The starting design was a 119-residue nanobody set against the universal stress protein encoded in the QAH/OAS sulfhydrylase 3' region of Thermus aquaticus.

Target sequence: MFKTILLAYDGSDHAKRAAAVAKAEAQAHGARLLVVHAYEPVPDYLGEPFFEEALKRRLERAEKVRAEAMALTGVPREDALLLQGRPAEAILQAAIGEKADLIVMGTRGLGAVGSLFLGSQSQKVVAEAPCPVLLVR

Starting nanobody: ELQLVESGGGLVQAGGSLTVSCAASGDTFNINEMGWSRQAPGKERELVAEIKSDGSTNYADTVKGRFTISRDNAKNTLYLQMNSLKPEDTAMYYCAALKARGEGEIAHWGQGTQVTVSG

Predicted structure:
């Protein structure tokens, strides 16, 4: 029986289907549902003001992705985390820190290329997760 | 519970061939797909080949034409035939299986087998 479910969400079609599955799983188990969206850090060698402008744009996009996830899942803002970092690392750290006992995520993310079903970040999450990972196509 | 055990890794000269195997045991029901991933030192893990239950296959561009994935369902064993090996194929090779769970799948990994390509 799951008590804390973590949805990794990046706005991709796979993530949208994963959001529906995560919501259903949380309802079925009476579990707390958390959403995590990770955004990549801005390279610091850009220097000011280019660094600050780039960060502002990433945060604006990340806020839109978070808002979409909240609409799809019904979670309140405090349960929809925005984290700076590489997606797999942020997801794994959040799962540990929030004591997630299930991670739900898409098999591929935004910008995925190639013919294989599982993207590189999803592979890393599955390999290193402290709990089961439910993959959604 | 499903167990995946890889074998067949080793040292091989560039241009050579090697086959790695993955034996699945325990709860082997409802496996929709199996695949091979690899991780070189300092690199991200990458999925290089997959095979679905209907026998269809897909490969990463870096191994197409050189690697062949196959599955013996009677023995619950997955194979990866690697030909024309290059030093950049040096990696730990991991077996993966996707077991159905509702509308999604839970991934299982083996412990890996080391393939080292010299020269």
């Amino acid at each position: 029986m799951f008590k804390t479910i973590l949805l990794a969400y990046d706005g991709s079609d796979h993530a949208k289907r994963a959001a529906a599955v995560a919501k259903a799983e949380a309802q079925a188990h009476g579990a707390r549902l958390l959403v995590v969206h990770a955004y990549e850090p801005v390279p610091d060698y850009l220097g000011e003001p280019f660094f600050e402008e780039a960060l502002k744009r990433r945060l604006e996009r990340a806020e839109k992705v978070r808002a979409e996830a909240m609409a799809l899942t019904g979670v309140p803002r405090e349960d929809a985390l925005l984290l700076q970092g590489r997606p797999a690392e942020a997801i794994l750290q959040a799962a540990i820190g929030e004591k997630a006992d299930l991670i739900v995520m898409g098999t591929r993310g935004l910008g995925a290329v190639g013919s294989l079903f599982l993207g590189s970040q999803s592979q890393k999450v599955v390999a290193e997760a402290p709990c089961p990972v439910l993959l959604v196509r | 519970e499903l167990q995946l055990v890889e074998s067949g890794g080793g040292l091989v000269q560039a241009g050579g061939s090697l086959t790695v195997s993955c034996a699945a045991s325990g709860d082997t029901f409802n496996i929709n797909e199996m695949g091979w991933s690899r991780q070189a030192p300092g690199k991200e893990r990458e999925l290089v080949a997959e095979i679905k239950s209907d026998g269809s296959t897909n490969y990463a561009d870096t191994v197409k034409g050189r690697f062949t994935i196959s599955r013996d369902n009677a023995k619950n064993t997955l194979y990866l035939q690697m030909n024309s090996l290059k030093p950049e194929d040096t990696a730990m090779y991991y077996c993966a299986a996707l077991k159905a769970r509702g509308e999604g799948e839970i991934a299982h990994w083996g412990q890996g087998t080391q393939v080292t390509v010299s020269g």

No experiment stands behind these structures or outcomes; all are predictions. Numbering runs sequentially along each chain, without an antibody scheme.

The nanobody covered two neighboring patches. Its Glu33, Leu47, Glu50, Asn58 and Leu98 gathered around the target loop bearing Ser115, Leu116 and Phe117. Further along, CDR3 followed the target strand containing Leu134 and Leu135, reaching target Phe2 and Glu25 at one end and the helical Val126 at the other.

## Variant 1: E33W

Glu33 in CDR1, which lay against target Phe117 and formed a salt bridge with target Arg137, became tryptophan. Versus the running best, still the starting design, this variant was probably the weaker binder and was dropped. It could not be placed reliably on the target, so crowding by the bulky indole is only a plausible explanation.

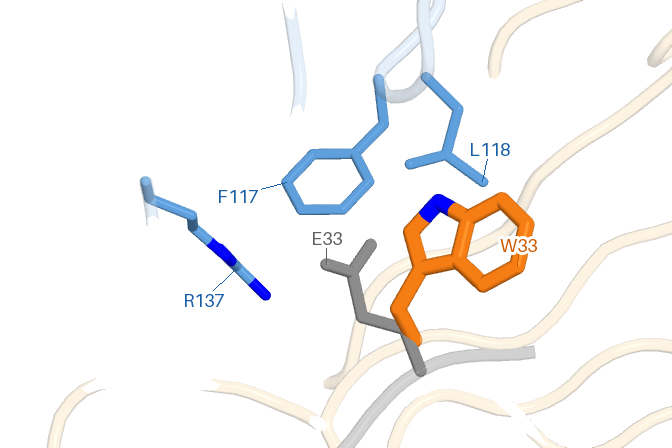
E33W near target Phe117, Leu118 and Arg137, with the old side chain gray, the new one orange and target residues blue. Here and below, any dashes link polar atoms that lie close in one sampled model; only those that persist from model to model count as bonds in the text.

## Variant 2: R101Y+I106L+A107L

These swaps all fell in CDR3. Arg101 had touched target Phe2 and Leu134 and paired with Glu25, Ile106 had met target Leu134, and Ala107 target Val126. The bottom line was essentially unchanged predicted binding, so the starting design stayed.

Tyr101 and Leu106 kept the nonpolar contacts, while Leu107 added target Leu135 and a backbone hydrogen bond to Val133. The Glu25 salt bridge disappeared, as did hydrogen bonds to target Gln123 and Phe117, so gains and losses may have cancelled.

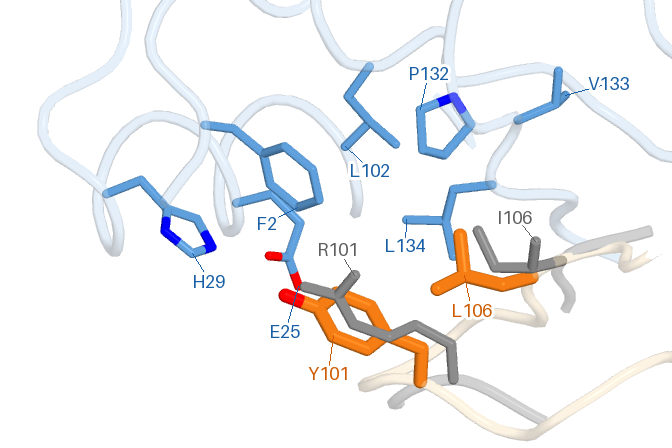
R101Y+I106L among target residues including Phe2, Glu25, Val133 and Leu134.

## Variant 3: N58H

Histidine replaced Asn58, a CDR2 residue resting against target Ser115. Relative to the running best, the swap seemed to leave modelled complex formation unaffected, and it was not kept.

The pose shifted and His58 met target Phe117. Binder Glu33 moved onto target Ser115 and Leu116, giving up its salt bridge to Arg137, which suggests that this loop could be held in more than one comparable way.

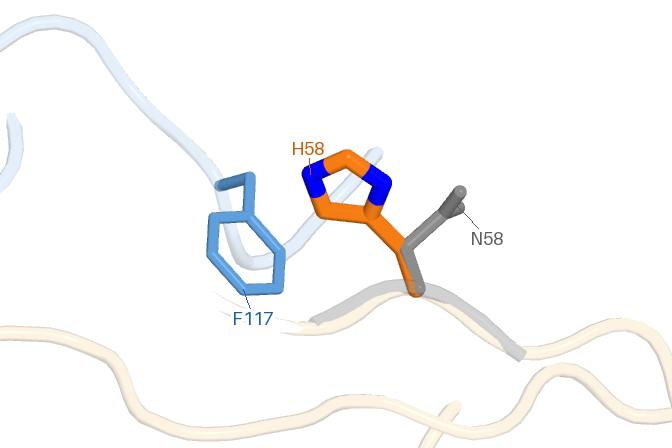
N58H beside target Phe117, with the old binder superposed on the new pose.

## Variant 4: E50I+L98I+I106V

Glu50 in CDR2 had contacted target Leu116 and Phe117 and hydrogen-bonded to the latter's backbone. In CDR3, Leu98 had touched target Phe117 and Ile106 target Leu134. With isoleucine at the first two positions and valine at the third, the predicted verdict was greatly worsened binding, and the variant was discarded.

No trustworthy pose emerged. Isoleucine cannot make the glutamate's hydrogen bond, but altered packing in CDR3 could also have been responsible.

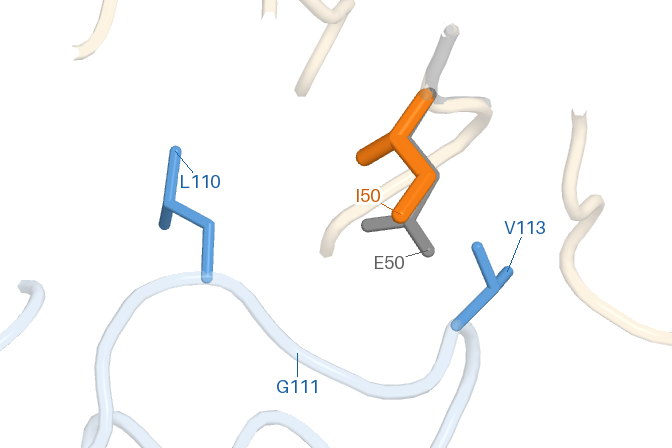
E50I with target Leu110, Gly111 and Val113, the old binder overlaid on the new pose.

## Variant 5: R101Y+A107F

Aromatic rings replaced Arg101, beside target Phe2, Glu25 and Leu134, and Ala107, beside target Val126. Once they were introduced, the computed interaction strengthened, and this became the running best.

Tyr101 lay against target Phe2, Glu25 and Leu134, with a hydrogen bond to Glu25 replacing the salt bridge. Phe107 reached target Leu116, Leu118, Val126 and Leu135, and its backbone bonded to that of Val133. The pose shifted, redirecting binder Glu50's hydrogen bonding to target Ser115 and the Leu116 backbone. Better coverage of nonpolar surface is a likely reason, though this variant alone could not apportion the credit.

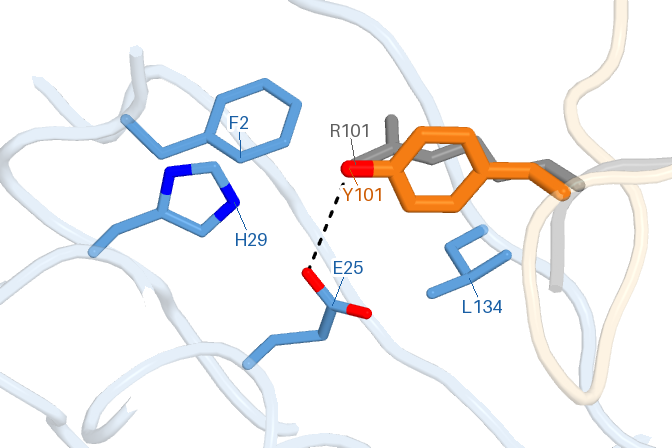
R101Y with target Phe2, Glu25, His29 and Leu134.

## Variant 6: E50M+Y59V+Y101R

In CDR2, methionine replaced Glu50, the hydrogen-bond partner of target Ser115 and Leu116, and valine replaced Tyr59, which only grazed target Phe117. Tyr101, against target Phe2, Glu25 and Leu134, reverted to arginine. The prediction came back as a loss, and the running best stood.

In a shifted pose, Arg101 regained its salt bridge to target Glu25 and hydrogen-bonded to His29. Met50 kept only target Phe117, and Val59 remained marginal. Losing Glu50's hydrogen bonds, the ring at 101, or both may explain the decline.

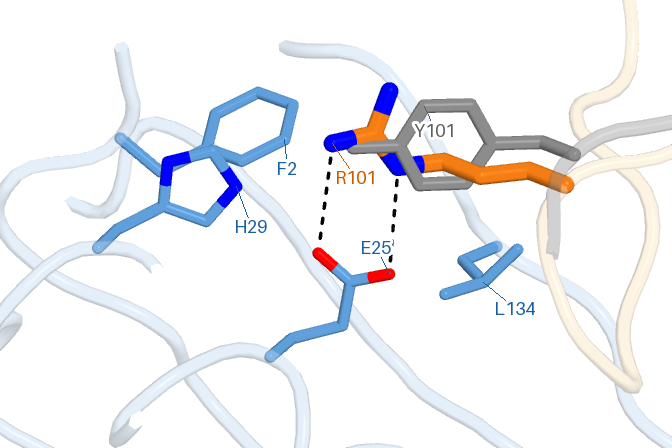
Y101R beside target Phe2, Glu25, His29 and Leu134.

## Variant 7: E33S

Glu33, by now lying against target Ser115 and Leu116 and hydrogen-bonding to their backbone, was shortened to serine. Versus the running best, this variant was predicted to be the weaker binder and was set aside.

Ser33 bonded to the backbone of target Gly114 instead. Binder Glu50 lost its packing with target Leu116, Asn58 its contact with target Phe117, and Tyr101 its hydrogen bond to target Glu25. New contacts elsewhere apparently did not compensate in this background.

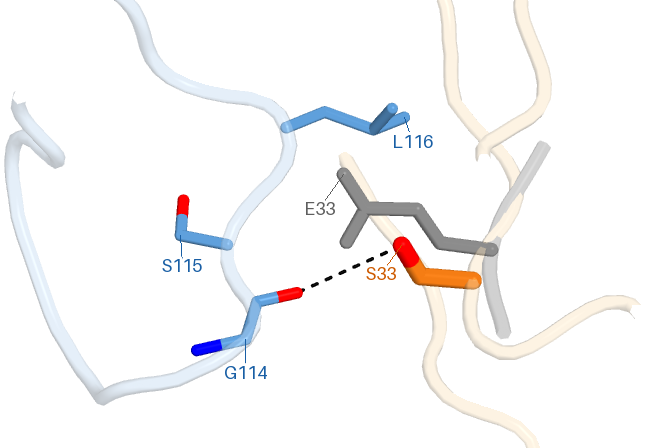
E33S alongside target Gly114, Ser115 and Leu116.

## Variant 8: F107A

Phe107, nestled among target Leu116, Leu118, Val126 and Leu135, went back to alanine. On balance, predicted binding was about the same, and the running best kept its phenylalanine.

Ala107 touched only target Val126, and several of the starting contacts returned as the pose shifted. This variant was simply the starting design plus R101Y, so the tyrosine appears to have carried the gain in variant 5, however impressive the Phe107 contacts looked. In variant 2, the accompanying leucines may have masked that benefit.

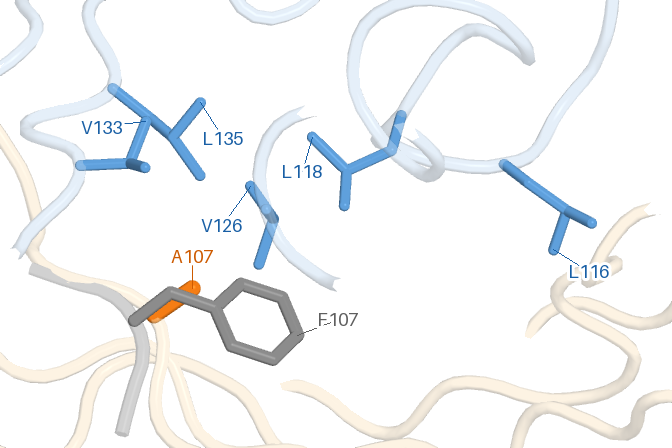
F107A amid target Leu116, Leu118, Val126, Val133 and Leu135.

## Variant 9: E50M+N58L

Two polar CDR2 residues became hydrophobic: Glu50, which hydrogen-bonded to target Ser115 and Leu116, and Asn58, which now leaned on target Phe117. Relative to the running best, the pair was predicted to strongly disfavor complex formation and was rejected.

The nanobody adopted a different pose, with Met50 on target Phe50 and Leu58 on target Pro49, Phe50 and Glu53. The polar residues probably helped specify the original site, since hydrogen bonds demand a particular geometry while greasy side chains accept many surfaces.

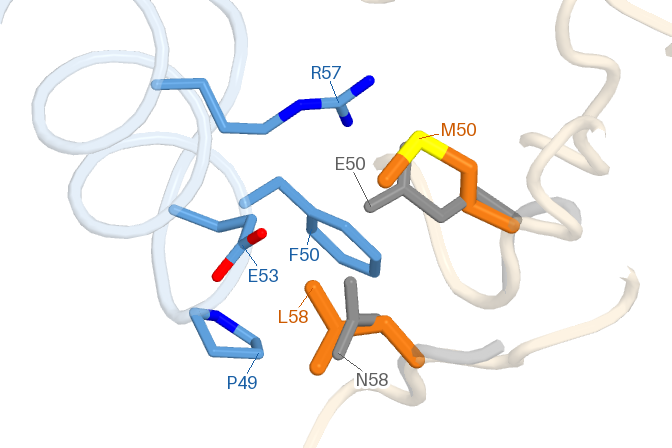
E50M+N58L near target Pro49, Phe50, Glu53 and Arg57, with the old binder superposed on the new pose.

## Variant 10: Y101V+E105T

Valine replaced Tyr101 at the target's Phe2, Glu25 and Leu134 patch. Threonine replaced Glu105, which paired backbone to backbone with target Leu135 and formed a salt bridge with Arg137. The computed verdict on these CDR3 swaps was much worse binding, and neither was retained.

The complex could not be modelled with confidence. Removing both ring and charge may have loosened CDR3 from the strand, but their separate costs are unknown.

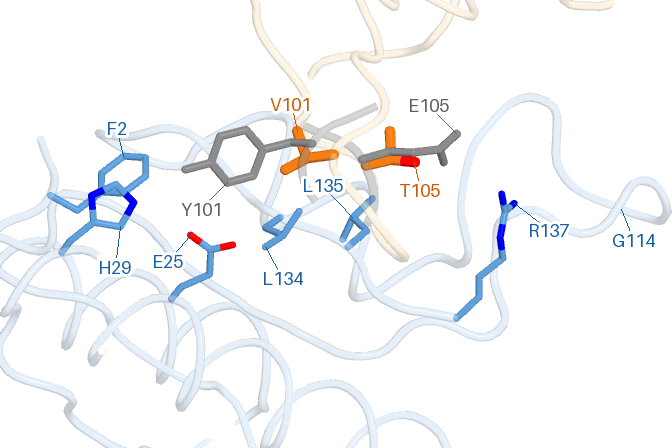
Y101V+E105T with target residues including Phe2, Glu25, Leu134, Leu135 and Arg137.

## Variant 11: M34I+A96W

Met34 in CDR1 and Ala96 at the base of CDR3 each just brushed target Leu116. Once isoleucine and tryptophan were introduced, the predicted interaction persisted at about the same strength, and the running best was unchanged.

Neither new residue held a consistent target contact. Binder Leu47 traded target Leu116 for Leu118 and Gln123, part of a rearrangement that seemingly evened out.

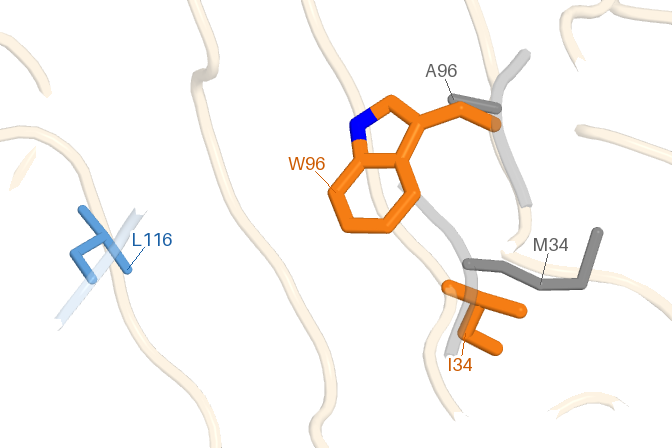
M34I+A96W with target Leu116.

## Variant 12: E33S+S53K+A100S

Glu33, bonded to the backbone of target Ser115 and Leu116, again became serine, this time alongside swaps at Ser53 in CDR2 and Ala100 in CDR3, neither in regular contact with the target. The prediction was a slight gain, and all three entered the running best.

Ser33 hydrogen-bonded to the backbone of target Gly114 and touched Leu116, while Lys53 and Ser100 found no lasting partner. Since E33S alone had been harmful, one or both companions presumably compensated, but the contacts do not show how.

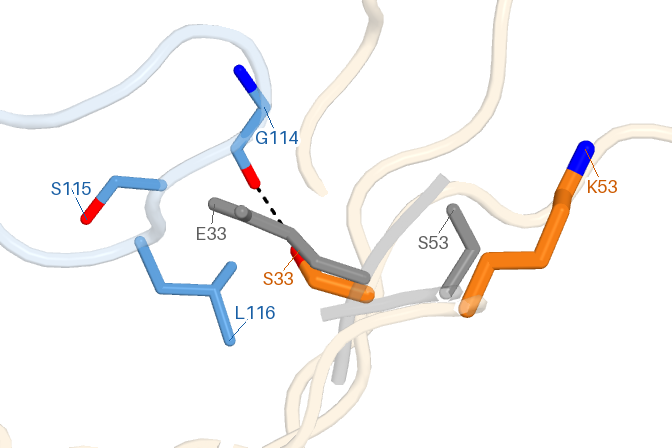
E33S+S53K near target Gly114, Ser115 and Leu116.

## Variant 13: F29S

Phe29 in CDR1, which had no persistent contact with the target, became serine. Versus the running best, this variant was predicted to be the slightly stronger binder, and it was carried forward. Ser29 also stayed clear of the target, so the contacts leave this small gain unexplained.

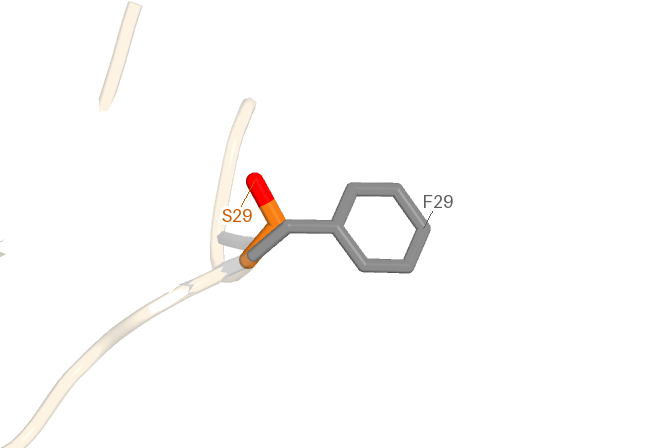
F29S, with no target residue near enough to draw.

## Variant 14: Y101K

Lysine replaced Tyr101, whose side chain still covered target Phe2, Glu25 and Leu134. The upshot was poorer predicted binding, and the tyrosine stayed.

Lys101 hardly engaged those residues and formed no salt bridge with target Glu25. Together with the arginine results, this suggests that the patch rewarded a broad ring more than a complementary charge.

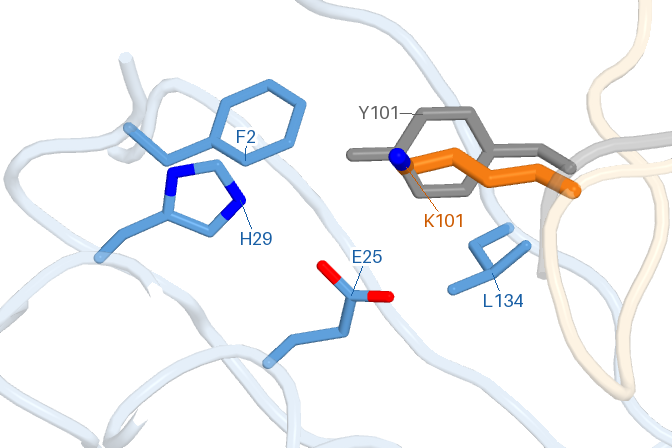
Y101K near target Phe2, Glu25, His29 and Leu134.

## Variant 15: N32D+S33N+G104Y

In CDR1, Asn32 had skimmed target Gly114 and Ser33 had rested on target Leu116. In CDR3, Gly104 had lightly touched target Leu134 and Leu135. Relative to the running best, swapping all three seemed to disfavor modelled complex formation severely, and the variant was dropped.

There was no dependable pose to inspect. A tyrosine may not fit where glycine approached the strand, though the CDR1 swaps could equally have disturbed contact with the target loop.

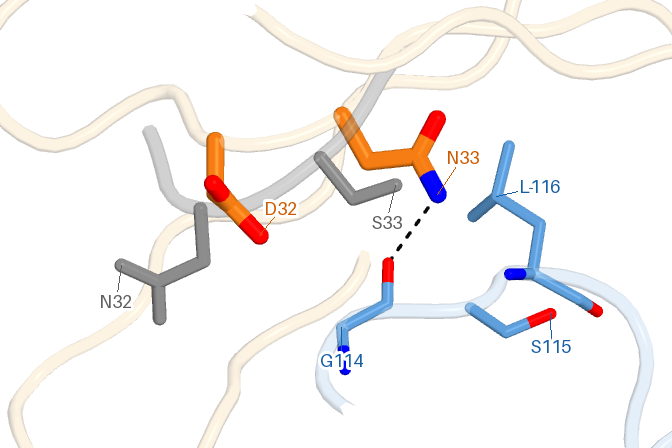
N32D+S33N beside target Gly114, Ser115 and Leu116.

## The final design and what the target favors

The overall best was variant 13, carrying F29S+E33S+S53K+A100S+R101Y+A107F. It was predicted to bind far better than the start, with a confidently modelled interface.

Final nanobody: ELQLVESGGGLVQAGGSLTVSCAASGDTSNINSMGWSRQAPGKERELVAEIKKDGSTNYADTVKGRFTISRDNAKNTLYLQMNSLKPEDTAMYYCAALKSYGEGEIFHWGQGTQVTVSG

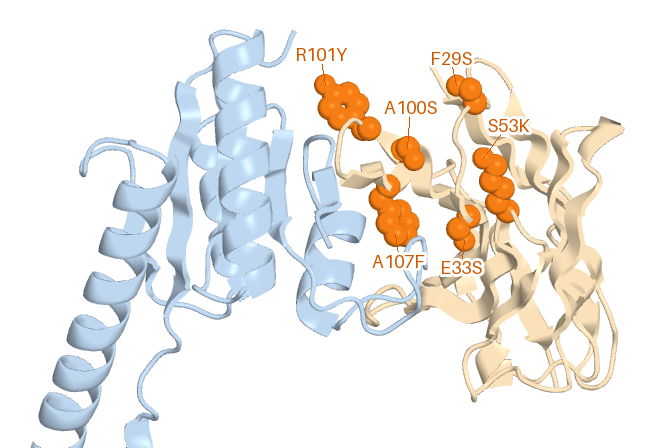
The whole final complex, with the target pale blue, the binder pale orange and side chains that differ from the start as orange spheres.

Along the target strand, the predictions favor tyrosine at binder position 101, covering target Phe2, Glu25 and Leu134, over arginine or lysine. They also support keeping Glu105 for its backbone bond to target Leu135 and salt bridge to Arg137, and an aliphatic residue at 106 against target Leu134, although neither position was changed alone. Position 107 accepted either phenylalanine or alanine near target Val126, where framework Trp109 also sat.

At the target's Gly114 to Phe117 loop, they favor mixed chemistry: binder Leu47 and Leu98 for nonpolar packing, Glu50 for hydrogen bonds, and Asn58 against target Phe117. Serine at binder position 33 was favored only in company with S53K+A100S. The predictions argue against tryptophan at 33, against stripping the ring at 101 and the charge at 105 together, and against hydrophobic replacements for Glu50, which fared worse every time, though always alongside other swaps.